Reshaping a minibinder against a Chloroflexota nucleotidyltransferase

The target is a polymerase beta nucleotidyltransferase domain-containing protein from Chloroflexota. Its site runs along a helix from Y54 to L70, through a loop at H73 to A75, and into a strand from V76 to H79, with loop residue D41 alongside.

Target sequence: MRRMLDRDRLRSQLSASLAAREEVDFAYLFGSFVDGDAYNDVDIGVYLRPPLPYEEVFEYEMALSTRLTLDLHMAVDAHVLNDAPMGFQQSALRGEPLLVRDEEQLTDFIEYVGYETMQFAHHAETYLQEVLG

The binder has 87 residues and meets this site with its second and third helices.

Starting binder: NRAFRRKLKRFFIRLAGKQFGPDDDDDDDDDDRARVFIIFYRKATRRYAENDDPKAVLRSLKRSLKTALGVDEDDLDDLDDLFDDDD

Folding the sequences together gives this model.
Amino acid sequence: MRRMLDRDRLRSQLSASLAAREEVDFAYLFGSFVDGDAYNDVDIGVYLRPPLPYEEVFEYEMALSTRLTLDLHMAVDAHVLNDAPMGFQQSALRGEPLLVRDEEQLTDFIEYVGYETMQFAHHAETYLQEVLG
Amino acid sequence: NRAFRRKLKRFFIRLAGKQFGPDDDDDDDDDDRARVFIIFYRKATRRYAENDDPKAVLRSLKRSLKTALGVDEDDLDDLDDLFDDDD
């Protein structure tokens, strides 16, 4: 019971903190927290609008991680999703949404990330169902 | 790089020793700063592995330590000293 209350509170605190940041278009909670593992830290992915130049992403991630860690008293590792590696983007999208300002932008991003991988997997599953019966 | 990670870890251990002194009662601020140090260590090592450019990573790391955590310039110079000795 305590873990379930802590989880809901953490999610609410993260969502509120991220909502105060106008540059954050959408954000996801992922990693060990979402997978149901015991956790001492939290991974979040944020999609920024407008996007940051590559050379500014590192300092932004450190600043956001610091602010959230100090505010929540728990390690929060923030990751910018805009130009992250595709596998990392996929891992984030398998998590839970924390903030969505523009659902059309999120849908476009999900389609971009998932189309090349998820559509192939779905096609393979559909083919096997038809063959096996 | 193993050498980059080892030097950076040594820096954060030294910094923690200066800021988390035993003279203060255990308070939540020291724990929070330790959490941030671990995150900065992970992000810096990841960034270095992606770009293999230690000077760029250290420059950004120093700016973040100063602006986000208020680390003073004497402590930031320690970081430069640890990496410049290999040159």
């Amino acid at each position: 019971m305590r873990r379930m209350l802590d989880r809901d509170r953490l999610r609410s605190q993260l969502s509120a903190s991220l909502a105060a940041r106008e540059e954050v278009d959408f954000a996801y909670l992922f990693g060990s927290f979402v997978d149901g593992d015991a956790y001492n830290d939290v991974d979040i992915g944020v999609y920024l609008r407008p996007p940051l130049p590559y050379e500014e992403v590192f300092e932004y991630e450190m600043a956001l991680s610091t602010r959230l860690t100090l505010d929540l008293h728990m390690a929060v590792d923030a990751h910018v999703l805009n130009d992250a590696p595709m596998g990392f983007q996929q891992s984030a999208l398998r998590g839970e949404p924390l903030l969505v300002r523009d659902e059309e932008q999120l849908t476009d991003f999900i389609e971009y990330v998932g189309y090349e991988t998820m559509q192939f997997a779905h096609h393979a599953e559909t083919y096997l169902q038809e063959v096996l019966g | 790089n193993r050498a980059f990670r080892r030097k950076l870890k040594r820096f954060f251990i030294r910094l923690a020793g200066k800021q988390f002194g035993p003279d203060d009662d255990d308070d939540d601020d020291d724990d929070d700063r330790a959490r941030v140090f671990i995150i900065f260590y992970r992000k810096a090592t990841r960034r270095y592995a992606e770009n293999d450019d230690p000077k760029a990573v250290l420059r950004s790391l120093k700016r973040s330590l100063k602006t986000a955590l208020g680390v003073d310039e004497d402590d930031l110079d320690d970081l430069d000293d640890l990496f410049d000795d290999d040159d």

All structures and outcomes here come from computation and remain unverified by experiment. Each step makes swaps in the parent sequence, meaning the best binder so far, and is compared with it.

1. What do F40->Y, A44->I and R47->E do in the second helix? Predicted affinity falls. Y40 adds a hydrogen bond to target T66, and I44 reaches target F58 and M62. However, position 47 and binder N51 both lose their hydrogen bonds to target Y54, which may outweigh those gains.

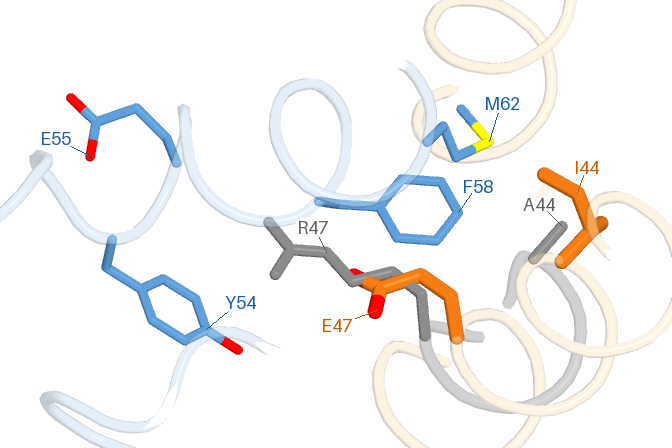
R47->E and A44->I near target Y54, F58 and M62, with old side chains gray, new ones orange and target residues blue. Dashes in these pictures mark polar contacts in a single prediction; some don't hold up in repeat predictions, and the text doesn't count them.

2. How does the binder respond to D32->I, V36->E and F40->V? It ranks far lower, with no reliable placement on the target. Isoleucine cannot make D32's hydrogen bond to target H73, and glutamate brings a charge where V36 lay against target T66 and T69. Either could contribute, as could the shorter reach of V40 toward target M62.

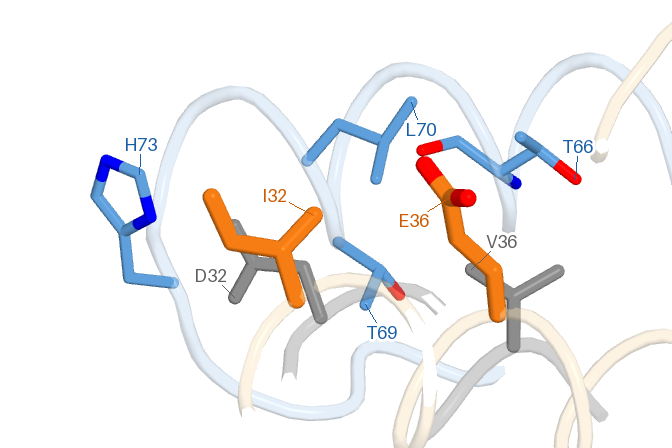
D32->I and V36->E overlaid on the parent's pose, near target T66, T69, L70 and H73.

3. What follows from D28->L, R35->K and I39->A? The modelled interface deteriorates sharply. L28 finds target L70, while K35 loses the hydrogen bond to the target H73 backbone. I39 rested against target S65, A75, V76 and D77, and alanine only grazes the surface, probably leaving that patch underfilled.

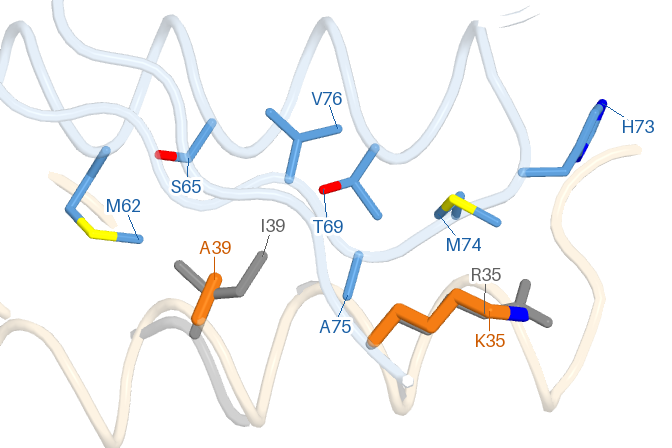
R35->K and I39->A beside target S65, T69, H73, A75 and V76.

4. How do D28->N, K43->L and A68->G fare? They are strongly disfavored by the calculation. K43 formed salt bridges with target E61 and D77 and a hydrogen bond to the target A78 backbone. Leucine offers only nonpolar contact, a likely source of the loss. G68 also draws back from target T66, and N28 has no steady partner.

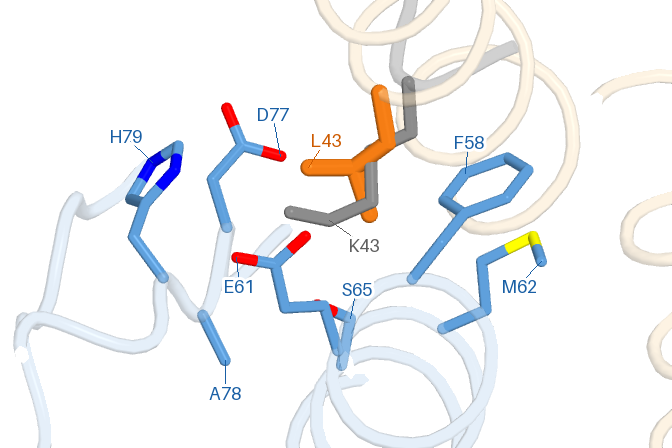
K43->L among target F58, E61, M62, D77 and A78.

5. What happens with I39->L, R42->K and R63->K, each a swap within its chemical class? The design ranks lower. L39 loses touch with target S65, and K42 drops the salt bridge to target D41, although K63 keeps the one to target E59. Shape and reach appear to matter even when chemistry is preserved.

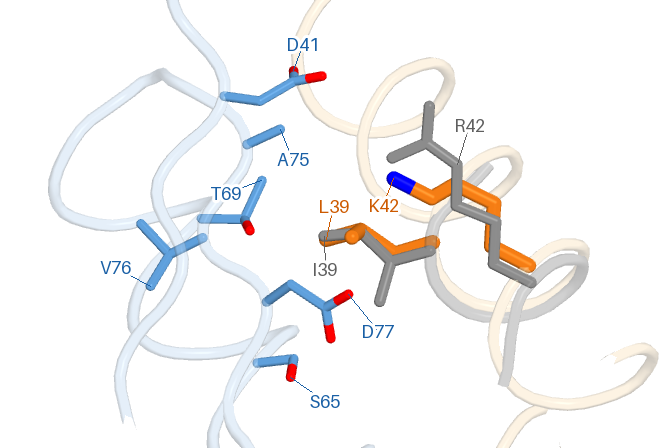
I39->L and R42->K near target D41, S65, A75 and D77.

6. Where do R35->K, F40->V and K43->R lead? Predicted affinity falls steeply, and no dependable pose emerges. Arginine's broad tip may not fit where K43 met target E61, D77 and A78, but the smaller side chains at 35 and 40 cannot be excluded as causes.

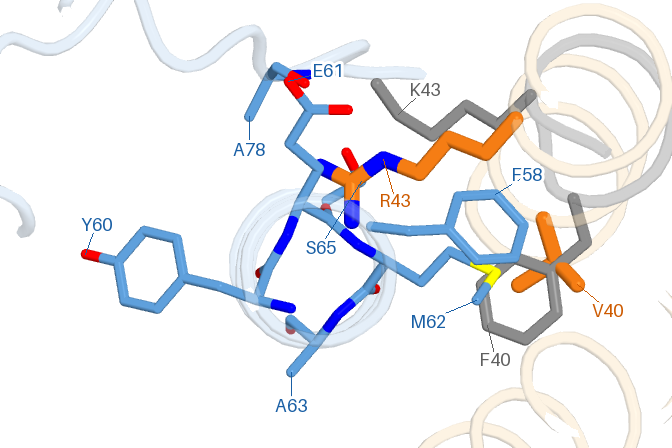
K43->R and F40->V overlaid on the parent's pose, near target F58, E61, M62 and A78.

7. What is the effect of F40->E, R46->K and R47->F? They are expected to reduce affinity greatly, and the binder finds no settled position. E40 would put a charge against nonpolar target M62, and F47 cannot hydrogen-bond to target Y54. R46 had only brushed target D77 and H79.

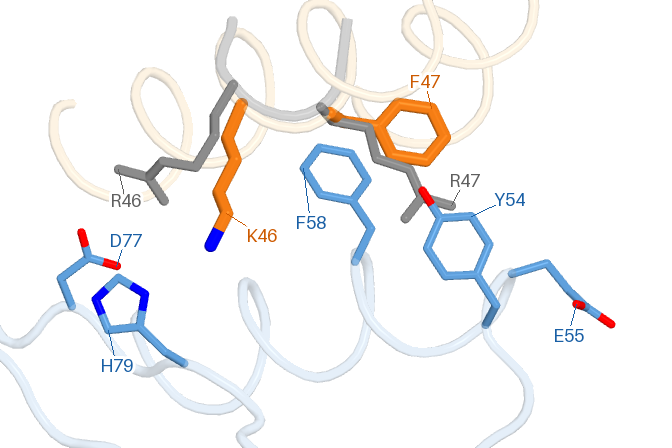
R47->F and R46->K overlaid on the parent's pose, near target Y54, F58, D77 and H79.

8. What about R35->K with S60->K and S64->A in the third helix? The ranking hardly moves, so the parent stays. K35 gives up target H73, while K60 trades a hydrogen bond to target E59 for one to the target E55 backbone. A64 still touches target M62. Gains and losses seem to cancel.

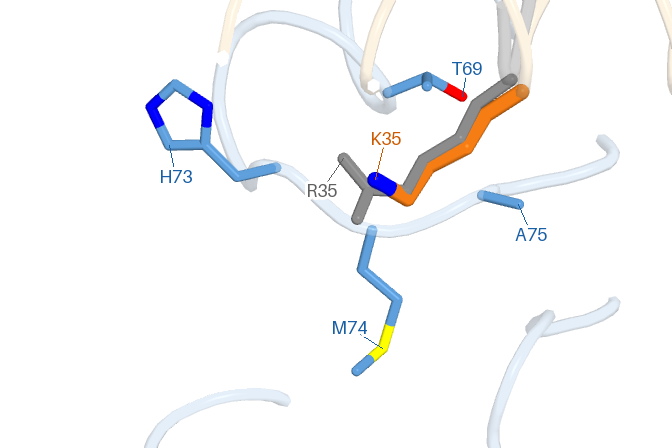
R35->K beside target T69, H73, M74 and A75.

9. How does the interface take F40->L, R63->E and S64->Q? Predicted affinity is about level, and nothing is carried forward. L40 keeps the contact with target M62. E63 loses the salt bridge to target E59, as expected for like charges, but Q64 may compensate by touching target A63 and hydrogen-bonding to target T66.

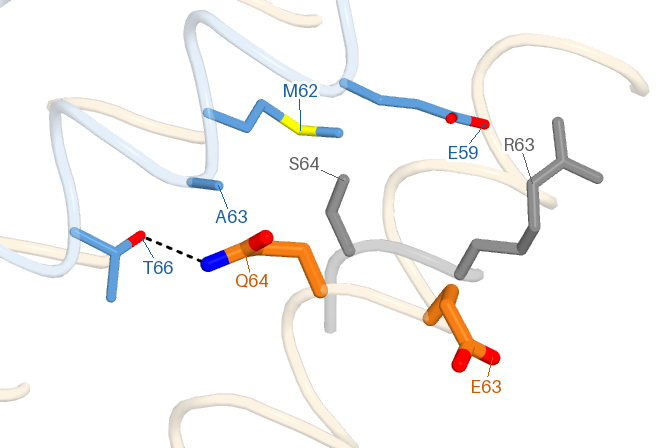
S64->Q and R63->E near target E59, M62, A63 and T66.

10. What comes of D32->V, F40->L and K43->R? The calculation heavily disfavors them and cannot place the binder with confidence. Since L40 was tolerated in step 9, suspicion falls on removing D32's hydrogen bond to target H73, or on disturbing K43's polar network.

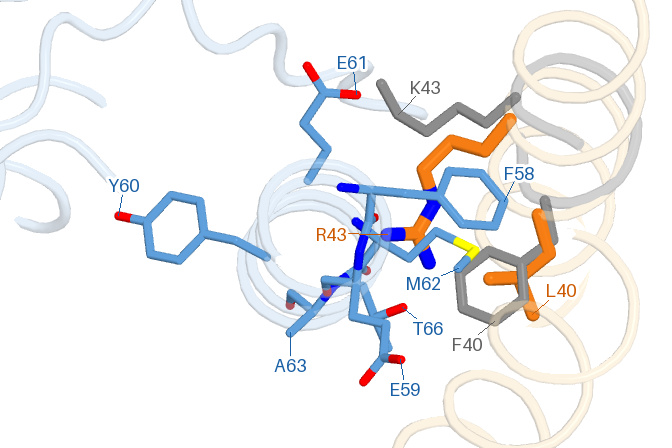
K43->R and F40->L overlaid on the parent's pose, near target F58, E61, M62 and T66.

11. How does D28->Q combine with R35->K and S60->K? Predicted affinity rises, and this becomes the parent sequence. The lysines behave as in step 8, but Q28 now lies against target H73, where D28 had no steady contact. It may make up for K35 leaving that histidine. Step 8 also differed at position 64, so Q28's share is uncertain.

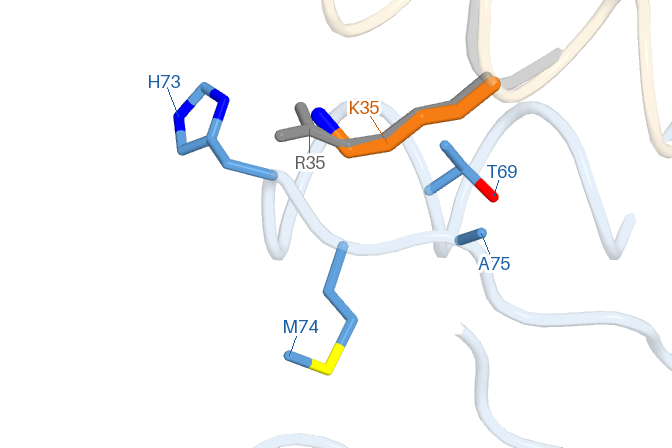
R35->K next to target T69, H73, M74 and A75.

12. What do K35->Y, I39->Y and F40->L bring? The design ranks much lower and has no trustworthy pose. The parent's K35 and I39 sit side by side over target A75 and its neighbors, so the tyrosine rings plausibly crowd this stretch.

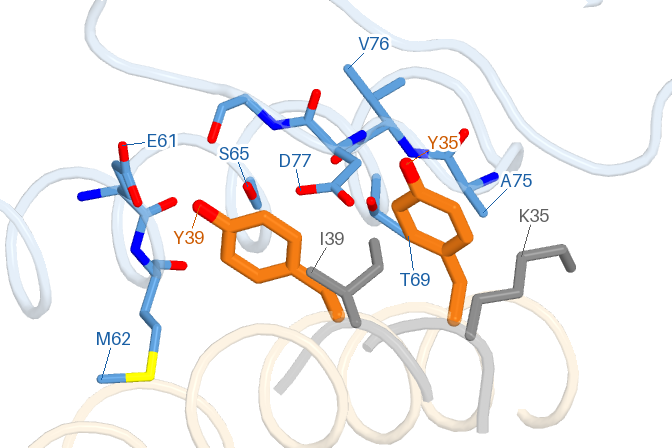
I39->Y and K35->Y overlaid on the parent's pose, near target S65, T69, A75 and D77.

13. How do R47->M, V57->R and R63->K play out? The modelled interface deteriorates badly. M47 still touches target F58 but lacks arginine's hydrogen bond to target Y54 and salt bridge to target E61. Binder R57 loses valine's contact with target F58, and K63 only skims target E59. The cost may be shared among them.

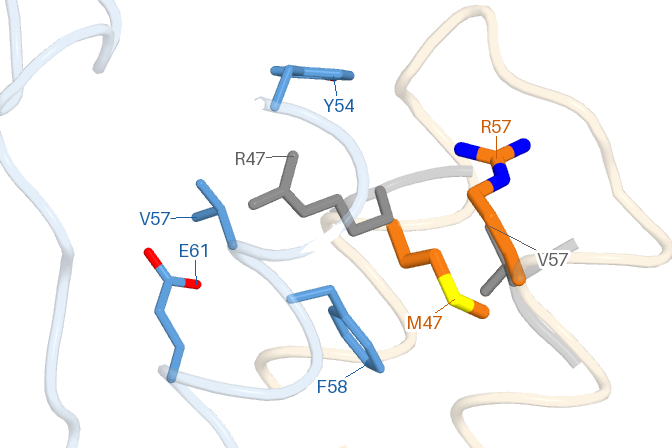
R47->M and V57->R near target Y54, F58 and E61.

14. What results from F40->L, P54->A and A68->N? The modelled interface improves, and all three swaps enter the parent sequence. L40 stays on target M62, and the larger N68 reaches target A63 as well as T66. Binder V36 gains target L70, and binder N51 regains target Y54. Binder A54 has no steady target contact, so any effect is probably indirect. No swap can be credited alone.

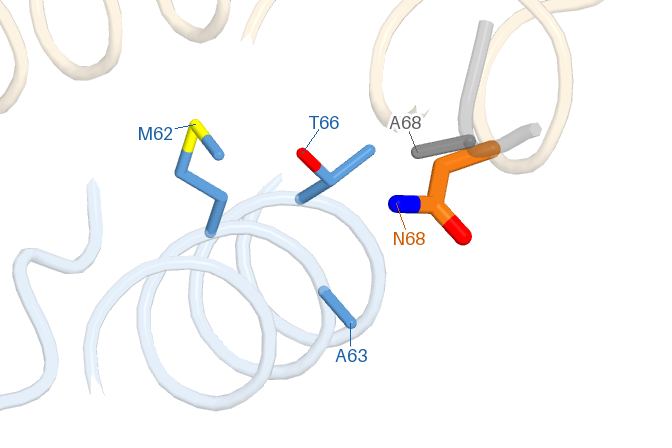
A68->N beside target M62, A63 and T66.

15. What changes with D23->P in a loop, I38->P in the second helix and F83->M in the fourth? Predicted affinity is essentially unchanged, and the parent stands. None of these positions steadily touches the target, before or after. Elsewhere, binder R42 gains a salt bridge to target D77 while binder Q28 leaves target H73, part of an apparently even exchange.

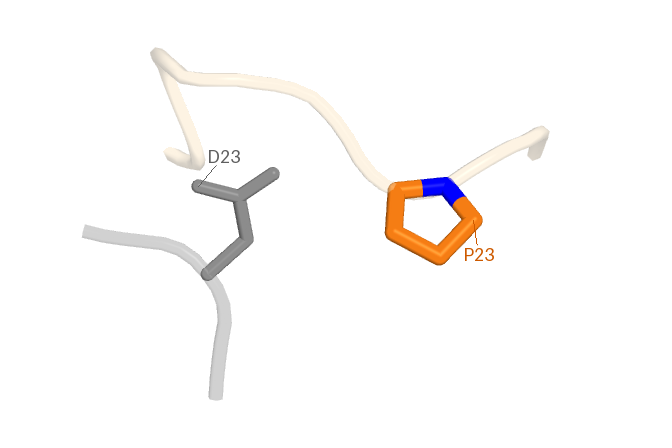
D23->P with the parent overlaid on the new pose and no target residue near enough to draw.

16. What is the outcome of R47->K, K60->H and R63->I? A large fall in affinity is predicted, and the binder shifts. K47 keeps target F58, but H60 and I63 lose their hold around target E55 and E59. Removing positive charge opposite these glutamates probably loosens the third helix.

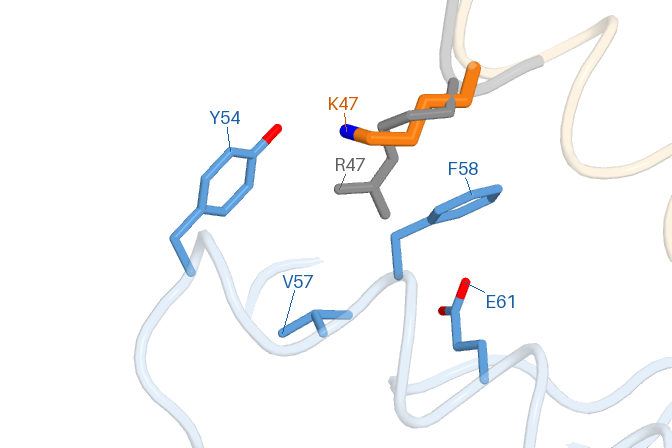
R47->K near target Y54, F58 and E61.

17. How do K35->A, A44->P and R47->K affect the second helix? They are strongly disfavored, leaving the modelled pose unresolved. Alanine is too short to span target T69 and H73 to A75 as K35 did, and proline could kink the helix right beside K43. Either may contribute, along with the shorter side chain at 47.

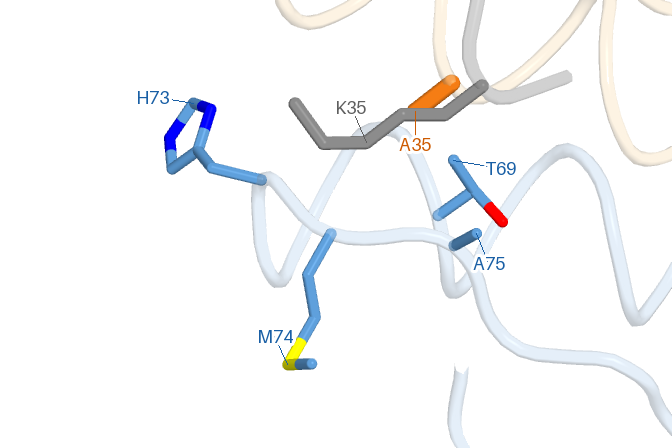
K35->A beside target T69, H73, M74 and A75.

18. What happens after K35->R, K43->E and A44->S? Predicted affinity drops sharply. The binder adopts a different pose in which none of these residues holds the target. Since R35 was present at the start, the likelier cause is E43, whose negative charge would repel target E61 and D77.

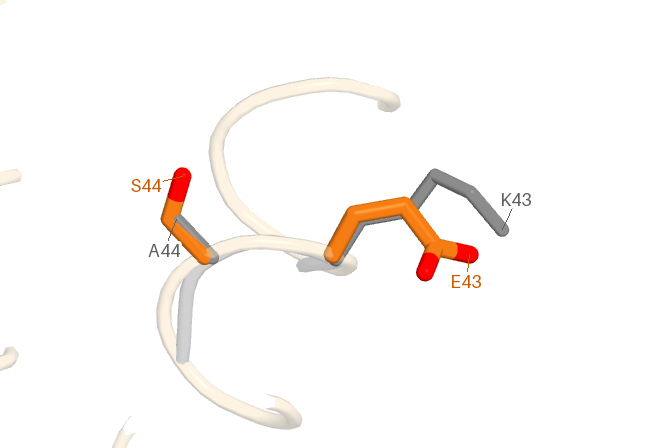
K43->E and A44->S with the parent overlaid on the new pose and no target residue near enough to draw.

19. What do D25->I in a loop and the helical swaps K55->A and F83->M do? The design ranks about the same and is not kept. These positions make no steady target contact in either form. Binder R47 takes over from N51 in hydrogen-bonding to target Y54, apparently with little net effect.

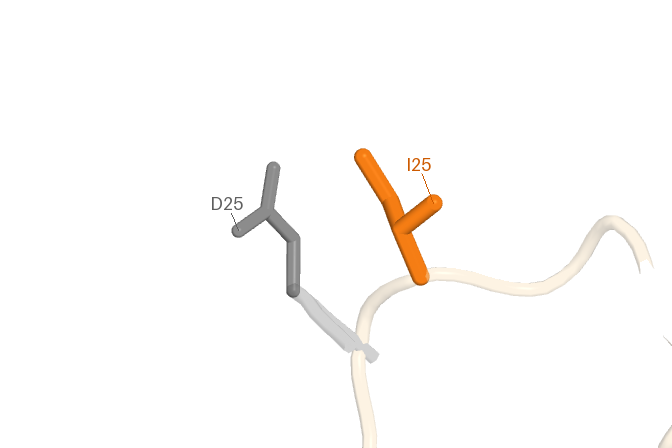
D25->I with the parent overlaid on the new pose and no target residue near enough to draw.

The best design comes from step 14 and carries D28->Q, R35->K, F40->L, P54->A, S60->K and A68->N. It ranks higher than the start, and its interface is predicted with confidence.

Final binder: NRAFRRKLKRFFIRLAGKQFGPDDDDDQDDDDRAKVFIILYRKATRRYAENDDAKAVLRKLKRSLKTNLGVDEDDLDDLDDLFDDDD

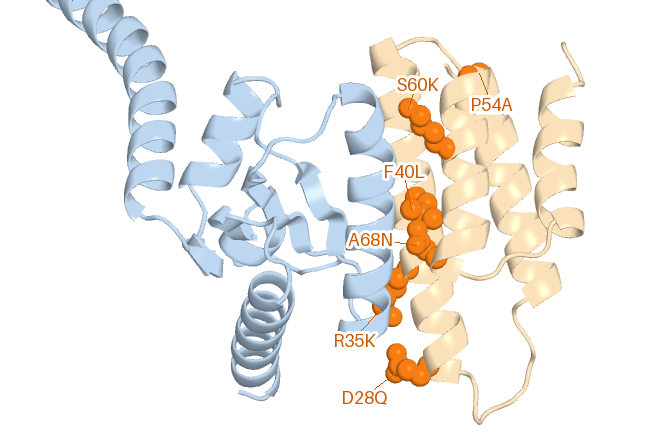
The final complex, with the target pale blue, the binder pale orange and side chains that differ from the start as orange spheres.

Because swaps always come in groups, what this target wants is inferred from patterns. The predictions favor a second helix anchored by lysine at 43, which meets target E61, D77 and the A78 backbone. They favor medium-sized nonpolar side chains beside it: V36 against target T66, T69 and L70, I39 over target A75 and D77, and leucine or phenylalanine at 40 on target M62. Near target H73, they favor Q28, a hydrogen-bonding D32 and a long basic residue at 35. Arginine suits 42, opposite target D41, and 47, against target F58, while N51 reaches target Y54.

On the third helix, the calculation favors V57 against target F58, K60 and R63 facing the acidic patch at target E55 and E59, and N68 by target A63 and T66. It disfavors every design that replaces D32, I39, K43, A44 or R47, even with similar residues. The predictions also argue against acids at 36 or 40, tyrosines at 35 and 39, and stripping positive charge from 60 and 63 together.